# Design review: an antibody Fv against a cupin type-2 domain-containing protein

Target, a cupin type-2 domain-containing protein: MPDDQPCRPIALPAASAPPRTKPSNYPEPFFSRMAGREKRPLGDLFGLRNFGVNLTRLVPGGESALLHRHSRQDEFVYILEGEPTLVTDQGEVALSPGHCAGFPAGGVAHQLVNRTGRDVVYLEIGDRTPGDEGSYPHDDLQATLGPDGKWIFTHKDGQPY

Starting Fv, numbered sequentially along each chain: VH: QVQLVQSGAEVKKPGASVKVSCKAFGYDFIYFFIHWVRQAPGQGLEWVGWIAPRFDLTNYAQKFQGRVTMTRDTSISTAYMELSRLRSDDTAVYYCARTGYSPHSLAIWGQGTMVTVSS VL: DIQMTQSPSSVSASVGDRVTIACRASESIYDYLNWYQQRPGKAPQLLIYAAINLQSGVPSRFSGSGSGTDFTLTINSLQPEDFATYYCQQSSGTPWTFGGGTKLEIK

Modelled complex:
């Protein structure tokens, strides 16, 4: 069998990047809430290891994630298309193309929600600082980043889903 | 058992209206689009529009704008498509279809509702 | 509107053959291309989404390829149950549009 591993691209149109085939790592009932989100991992295509970069689309009614915060990792978003609502545990902000937002570790809980009839497209960047935990103010969920870089989700009492 | 169950066949005269129902089972209704797609006898598939039930958002093909209304009742997990001012060329099987976990495909289809428009 | 041109309109093939069906978009639709199978008298069923991804429960003899404007559905080792009409469909922009269909006849 020939070696068919493709070379990493130097550059490509971002919209041509393949989408994640698994739409979410959340367990049910939260998995279904992510049905309106499509992530295209860009950073992984180029071999980036220290942070993730996604081109993310939210169809009408879609959510970027549950309302959440990270204990160690920073997040950044840049709005390319559409008018999402940035929802935080301290209020909501309407965003439009050209707006950006940053979420330092330990900061406000946040998410994007598309309450409009048009798609939202944004660039999402998050670092990969080890030992991170995700907390969810409104949902019986907590997350721990494992040493393999995969998230482990449980109930807040630690019971598995 | 994710499934969509549609209302029964309809026979209508030109100028009348028809309202087709699509009841959803086995999933959380508000987080998935319902699309409507029709197929005239012996013909291909034609997209009519979608409803996003969570915030009651709709989008219709321009061809149907002004004649179609899509609604839903979240308490009974049911979507509706009403088509008014019917003409003979509206004779078709009307399908409802739910998106997959990818919002860009139609993963679950109802059985179809035949609507016949004849004088 | 984005036009989807599907070829051939019909194909006749024997059990065990490899069949390919082509679909062309009038403008780039990236990977927003789906394939459906419709058996006579039945609703369509999703086979392939996002150009290349096999829907759950679909046999592995089906595969999709392409991006941009040119896409292909391939059926390896054709089976008798594959007698149906096949449609491509773009979901890049509204209105969503379908190809004209390809009727696959086993023989």
């Amino acid at each position: 069998m020939p070696d068919d591993q493709p070379c990493r691209p130097i550059a490509l149109p971002a919209a041509s990047a393949p989408p994640r085939t698994k739409p979410s790592n959340y367990p049910e009932p939260f998995f279904s809430r992510m049905a309106g989100r499509e992530k295209r991992p860009l950073g992984d295509l180029f071999g980036l290891r220290n942070f993730g970069v996604n081109l993310t689309r939210l169809v009408p009614g879609g959510e970027s994630a549950l309302l959440h915060r990270h204990s160690r990792q920073d997040e950044f978003v840049y709005i390319l298309e559409g008018e999402p609502t940035l929802v935080t545990d301290q209020g909501e902000v309407a965003l439009s193309p050209g707006h950006c937002a940053g979420f330092p570790a330990g900061g406000v809980a946040h998410q994007l929600v598309n309450r409009t009839g048009r798609d939202v497209v944004y660039l999402e960047i998050g670092d990969r600082t080890p030992g991170d935990e995700g907390s969810y103010p409104h949902d019986d969920l907590q997350a721990t980043l494992g040493p393999d870089g995969k998230w482990i989700f449980t109930h807040k009492d630690g019971q598995p889903y | 058992q994710v499934q969509l169950v549609q209302s029964g066949a309809e026979v209508k005269k030109p100028g009348a209206s028809v309202k087709v129902s699509c009841k959803a089972f086995g999933y959380d209704f508000i987080y998935f689009f319902i699309h409507w797609v029709r197929q005239a006898p012996g013909q291909g598939l034609e997209w009519v529009g979608w409803i996003a039930p969570r915030f009651d958002l709709t989008n219709y093909a321009q061809k149907f704008q002004g004649r179609v209304t899509m609604t839903r009742d979240t308490s009974i997990s049911t979507a509706y498509m009403e088509l008014s001012r019917l003409r003979s060329d509206d004779t078709a099987v009307y399908y409802c279809a739910r998106t997959g976990y990818s919002p860009h495909s139609l993963a679950i289809w109802g059985q179809g509702t035949m609507v016949t428009v004849s004088s | 509107d984005i036009q989807m041109t599907q070829s051939p309109s019909s194909v006749s093939a024997s059990v065990g053959d490899r069949v390919t069906i082509a679909c062309r978009a009038s403008e780039s639709i990236y990977d927003y291309l789906n394939w459906y199978q419709q058996r006579p008298g039945k609703a369509p069923q999703l086979l392939i989404y996002a150009a290349i991804n096999l829907q759950s429960g679909v046999p592995s003899r089906f595969s999709g390829s392409g991006s941009g404007t040119d896409f292909t559905l391939t059926i390896n080792s054709l089976q008798p149950e594959d007698f149906a009409t096949y449609y491509c469909q773009q979901s890049s922009g509204t209105p969503w549009t379908f190809g004209g269909g390809t009727k696959l006849e086993i023989k």

All structures and mutation effects described here were predicted computationally, not measured.

## Heavy-chain CDR-H3, CDR-H2 and the light-chain framework

The first variant carried heavy-chain H104Y in CDR-H3, where the histidine only grazed target E38, R57, V59 and D119. The predicted binding outlook was strongly positive. The tyrosine packed against target E38, R57 and V59 and hydrogen-bonded to D119, suggesting that its longer reach filled the site and brought a hydroxyl to the carboxylate. This variant became the reference, the best design so far and the basis for further mutations.

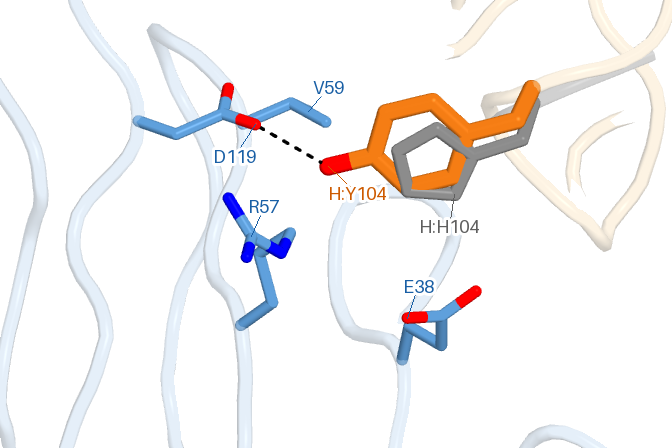
Heavy-chain H104Y, with the old side chain in gray, the new one in orange and target E38, R57, V59 and D119 in blue. Here and below, any dashes link polar atoms that lie close in one sampled model; the text goes by what most predictions agree on, which may be fewer bonds.

The next variant combined heavy-chain R54H+Y104H with light-chain Y49N. Heavy-chain R54 had formed a salt bridge with target E63 and a hydrogen bond to the G61 backbone, close to the like-charged R33. Heavy-chain Y104 held the contacts just described, while light-chain framework residue Y49 brushed target T21. Once these mutations were introduced, the Fv was predicted to be a far weaker binder. No reliable pose emerged. Reverting heavy-chain position 104 probably contributed, though the individual effects could not be separated. The reference was kept.

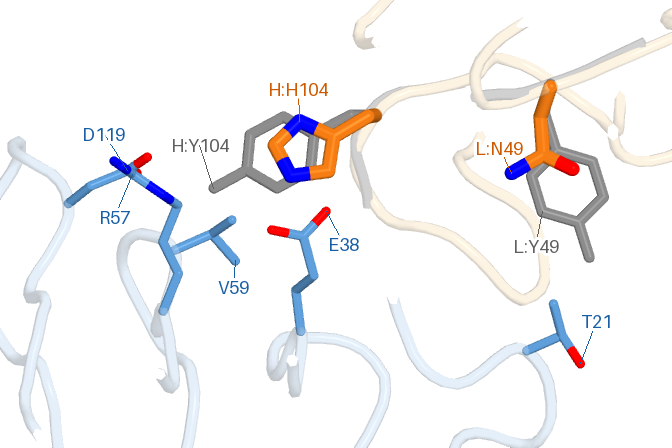
Heavy-chain Y104H and light-chain Y49N, laid onto the reference pose, with target T21, E38, R57, V59 and D119.

Heavy-chain A52S added a hydroxyl to a CDR-H2 residue that scarcely reached target P60. The variant was predicted to bind about as well as the reference. The serine hydrogen-bonded to the target P60 backbone, perhaps only repaying the cost of removing water from both groups. The reference did not change.

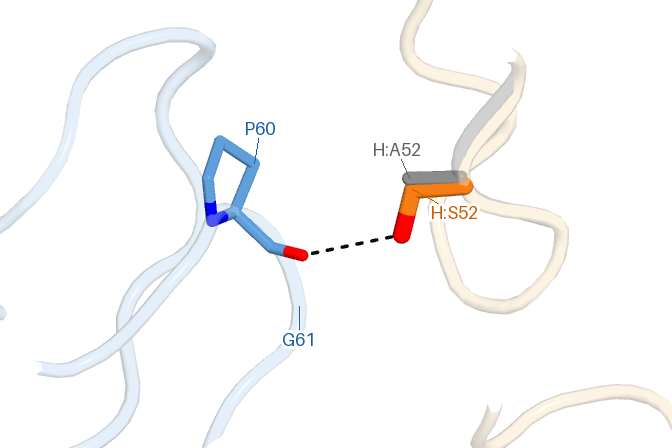
Heavy-chain A52S beside target P60 and G61.

Heavy-chain Y101F removed the hydroxyl from a CDR-H3 ring resting on target P23 and F31. In the modelled complex, the variant bound about as favorably as the reference. Phenylalanine kept both contacts, implying that nonpolar packing mattered more here than the hydroxyl. It was not carried forward.

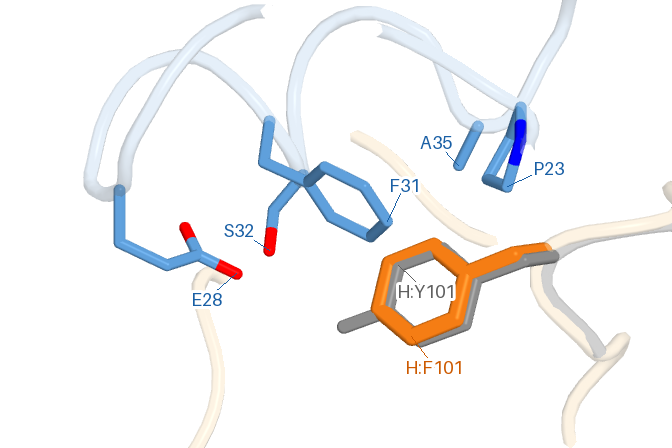
Heavy-chain Y101F with target P23, E28, F31, S32 and A35.

## Light-chain CDR-L1 and the heavy-chain loops

Light-chain Y32F made the same chemical change in CDR-L1, where the tyrosine hydrogen-bonded to target E38 and R40 and lay against E38. In summary, the prediction was a large setback, and the reference stood. The Fv could not be placed with confidence. Since phenylalanine retained the ring, the likely loss was the hydroxyl's bonding to these charged side chains.

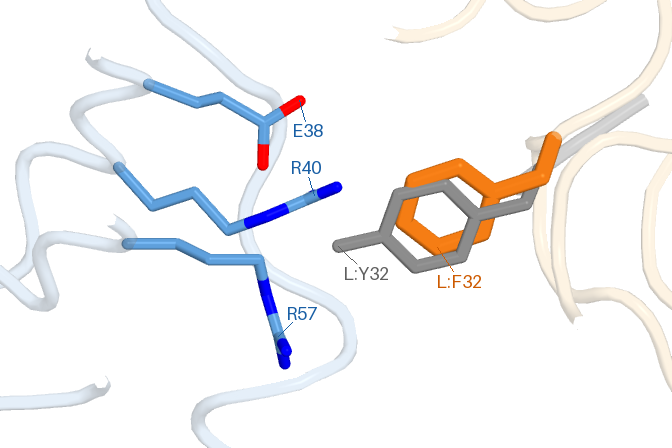
Light-chain Y32F with target E38, R40 and R57.

Heavy-chain D28P+A52S+Y101L altered all three heavy-chain CDRs. D28 had no consistent partner, A52 lightly touched target P60, and Y101 packed against target P23 and F31. The computed binding outlook was positive. The proline now met target S32, the serine bonded to the target P60 backbone, and the leucine preserved both of the tyrosine's contacts. Added packing or a stiffer CDR-H1 may have helped, but no single mutation could be credited, and A52S alone had been neutral. All three entered the reference.

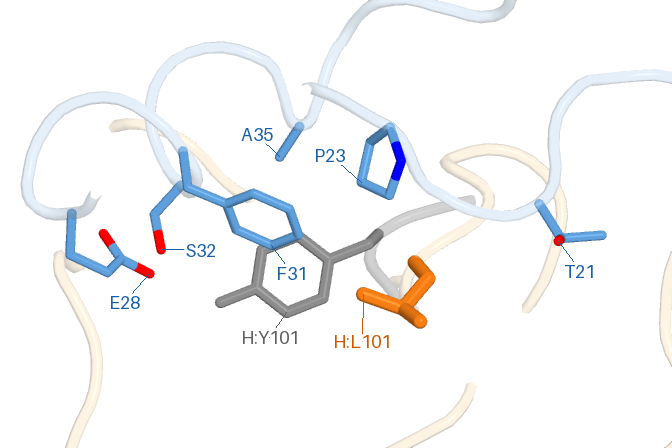
Heavy-chain Y101L with target T21, P23, E28, F31, S32 and A35.

Heavy-chain P103S replaced a CDR-H3 proline that sat against target V59. With serine introduced, the Fv became a weaker binder in the prediction. The serine kept that contact and added a hydrogen bond to the target A35 backbone, so the contacts did not explain the decline. Proline may have held the loop in a useful shape, and it was retained.

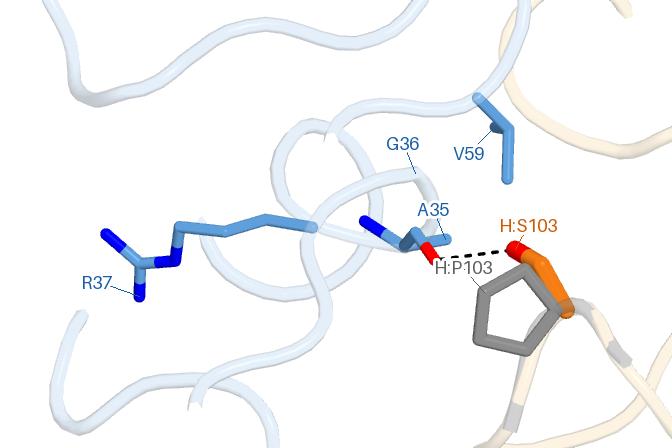
Heavy-chain P103S with target A35, G36, R37 and V59.

Light-chain Y32W enlarged a side chain that, in the current reference, hydrogen-bonded to target E38, R40 and R57 and packed against E38. The variant was predicted to bind far worse and was dropped. Its position on the target was uncertain. The bulkier indole, able to donate a hydrogen bond but not readily accept one, probably could not serve both acidic and basic partners as a hydroxyl could.

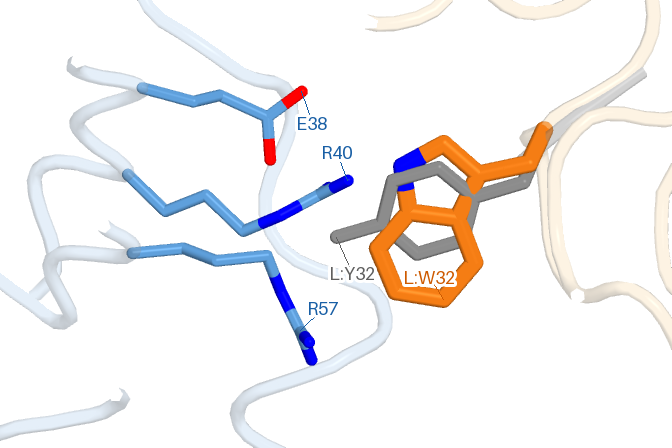
Light-chain Y32W with target E38, R40 and R57.

Heavy-chain F32P+S52G+R54S changed CDR-H1 and CDR-H2 together. F32 had rested on target S32 and A35, S52 had bonded to the target P60 backbone, and R54 had engaged target G61 and E63 near R33. In simulations of the complex, the variant bound far less favorably than the reference, which was kept. No dependable binding mode was found. Lost packing, lost polar bonds and altered loop shapes were all plausible causes, and none was isolated.

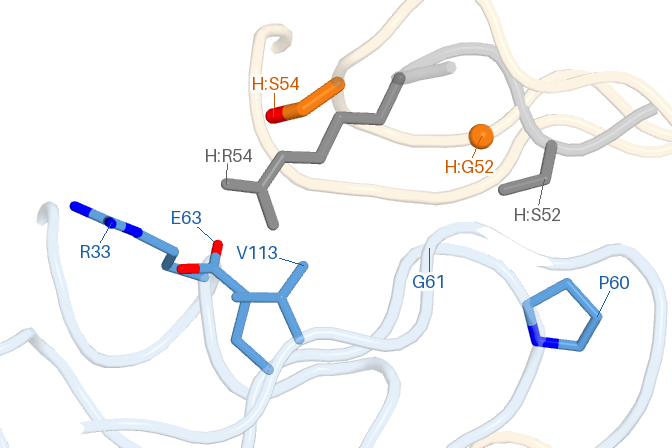
Heavy-chain S52G+R54S with target R33, P60, G61, E63 and V113.

Light-chain Y32H put a smaller polar ring in place of the tyrosine linking target E38, R40 and R57. The computed result amounted to a large setback. Histidine kept only the hydrogen bond to target R40, probably being too short to span the cluster. Together with the phenylalanine and tryptophan results, this suggested a need for a hydroxyl at tyrosine's reach. Tyrosine stayed.

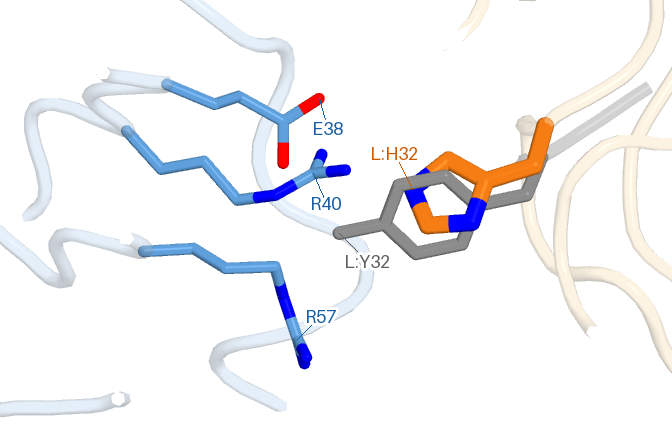
Light-chain Y32H with target E38, R40 and R57.

Heavy-chain Y104G removed the side chain that covered target E38, R57 and V59 and bonded to D119. The predicted binding outlook was strongly negative, leaving the reference unchanged. The pose was unreliable, but glycine presumably left the site empty and loosened the loop. Like histidine's poorer showing, this fitted a site that needed filling.

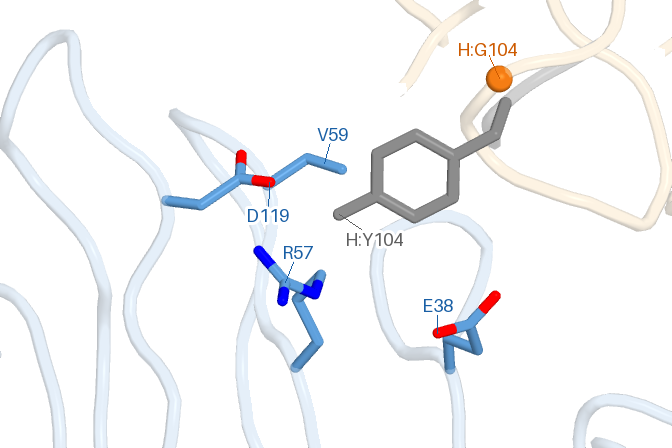
Heavy-chain Y104G, laid onto the reference pose, with target E38, R57, V59 and D119.

## Heavy-chain CDR-H1 and the light-chain edge near target T21

Heavy-chain Y31K+F32Y was combined with light-chain Y49F. Heavy-chain Y31 had leaned on target R33, heavy-chain F32 had met target S32 and A35, and light-chain Y49 had skimmed target T21. Once these mutations were made, the Fv was expected to be a much weaker binder, and none was kept. No trustworthy pose was available to explain why. Lysine may have repelled target R33, or the added hydroxyl may have crowded its site, but any of the three could have contributed.

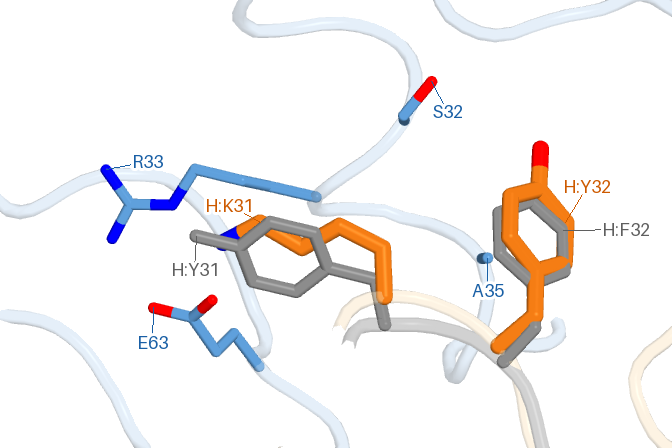
Heavy-chain Y31K+F32Y with target S32, R33, A35 and E63.

Heavy-chain F33L exchanged a ring lying on target V59 and P60 for a smaller, branched side chain. The variant was predicted to bind the target better and became the reference. Leucine touched only target V59, but heavy-chain S52 gained packing against target P60, as did heavy-chain R54 against target G61. The reduced bulk may have let CDR-H2 settle closer to this target loop.

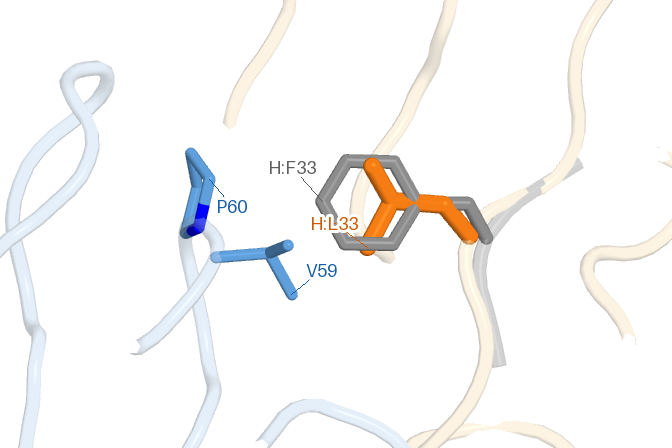
Heavy-chain F33L with target V59 and P60.

Light-chain N53S shortened a CDR-L2 residue in marginal contact with target T21. In the modelled complex, it bound about as favorably as the reference and was not adopted. The serine's contact was just as faint, suggesting that neither side chain contributed much.

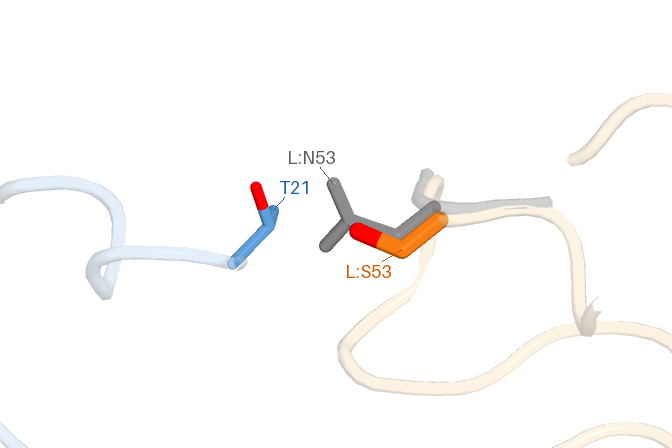
Light-chain N53S beside target T21.

## The whole interface

The best design carried heavy-chain D28P+F33L+A52S+Y101L+H104Y with an unchanged light chain. It was predicted to bind far better than the starting Fv, and its interface was modelled with confidence.

Final sequence: VH: QVQLVQSGAEVKKPGASVKVSCKAFGYPFIYFLIHWVRQAPGQGLEWVGWISPRFDLTNYAQKFQGRVTMTRDTSISTAYMELSRLRSDDTAVYYCARTGLSPYSLAIWGQGTMVTVSS VL: DIQMTQSPSSVSASVGDRVTIACRASESIYDYLNWYQQRPGKAPQLLIYAAINLQSGVPSRFSGSGSGTDFTLTINSLQPEDFATYYCQQSSGTPWTFGGGTKLEIK

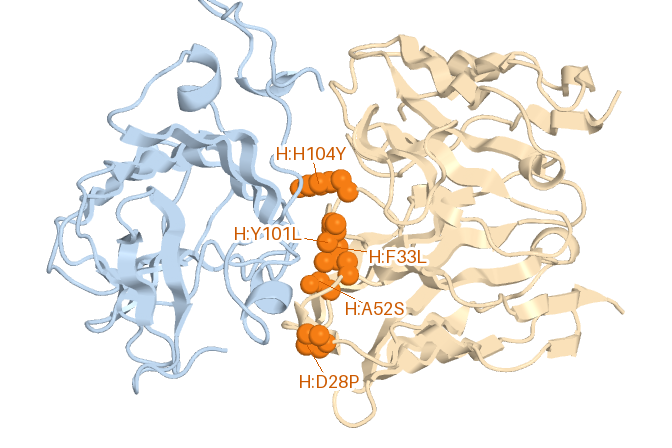
The final complex, with the target in pale blue, the Fv in pale orange and side chains that differ from the start as orange spheres.

Most clearly, the predictions favored two tyrosines at the target's charged patch. Heavy-chain Y104 packed over target E38, R57 and V59 while bonding to D119, and light-chain Y32 bonded to target E38, R40 and R57. Alongside them, light-chain D31 formed a salt bridge with target R40, though it was never varied.

Around target V59 through E63, the predictions favored leucine over phenylalanine at heavy-chain 33 and proline over serine at heavy-chain 103. Heavy-chain S52 and R54 supplied backbone hydrogen bonds, with R54 also pairing with target E63, although the arginine was never tested alone. Heavy-chain W50, F55 and L57 added packing and were not varied.

Along the target helix at F31 to R33, the best-ranked design presented largely nonpolar side chains: heavy-chain P28, Y31, F32 and L101. Heavy-chain 101 appeared tolerant, since tyrosine, phenylalanine and leucine made the same contacts.

The predictions argued against replacing either key tyrosine, and against the combined mutations that disturbed heavy-chain Y31, F32 or R54. They also gave no reason to add a hydrogen bond for its own sake: polar groups were favored most where they met charged partners and came with good packing.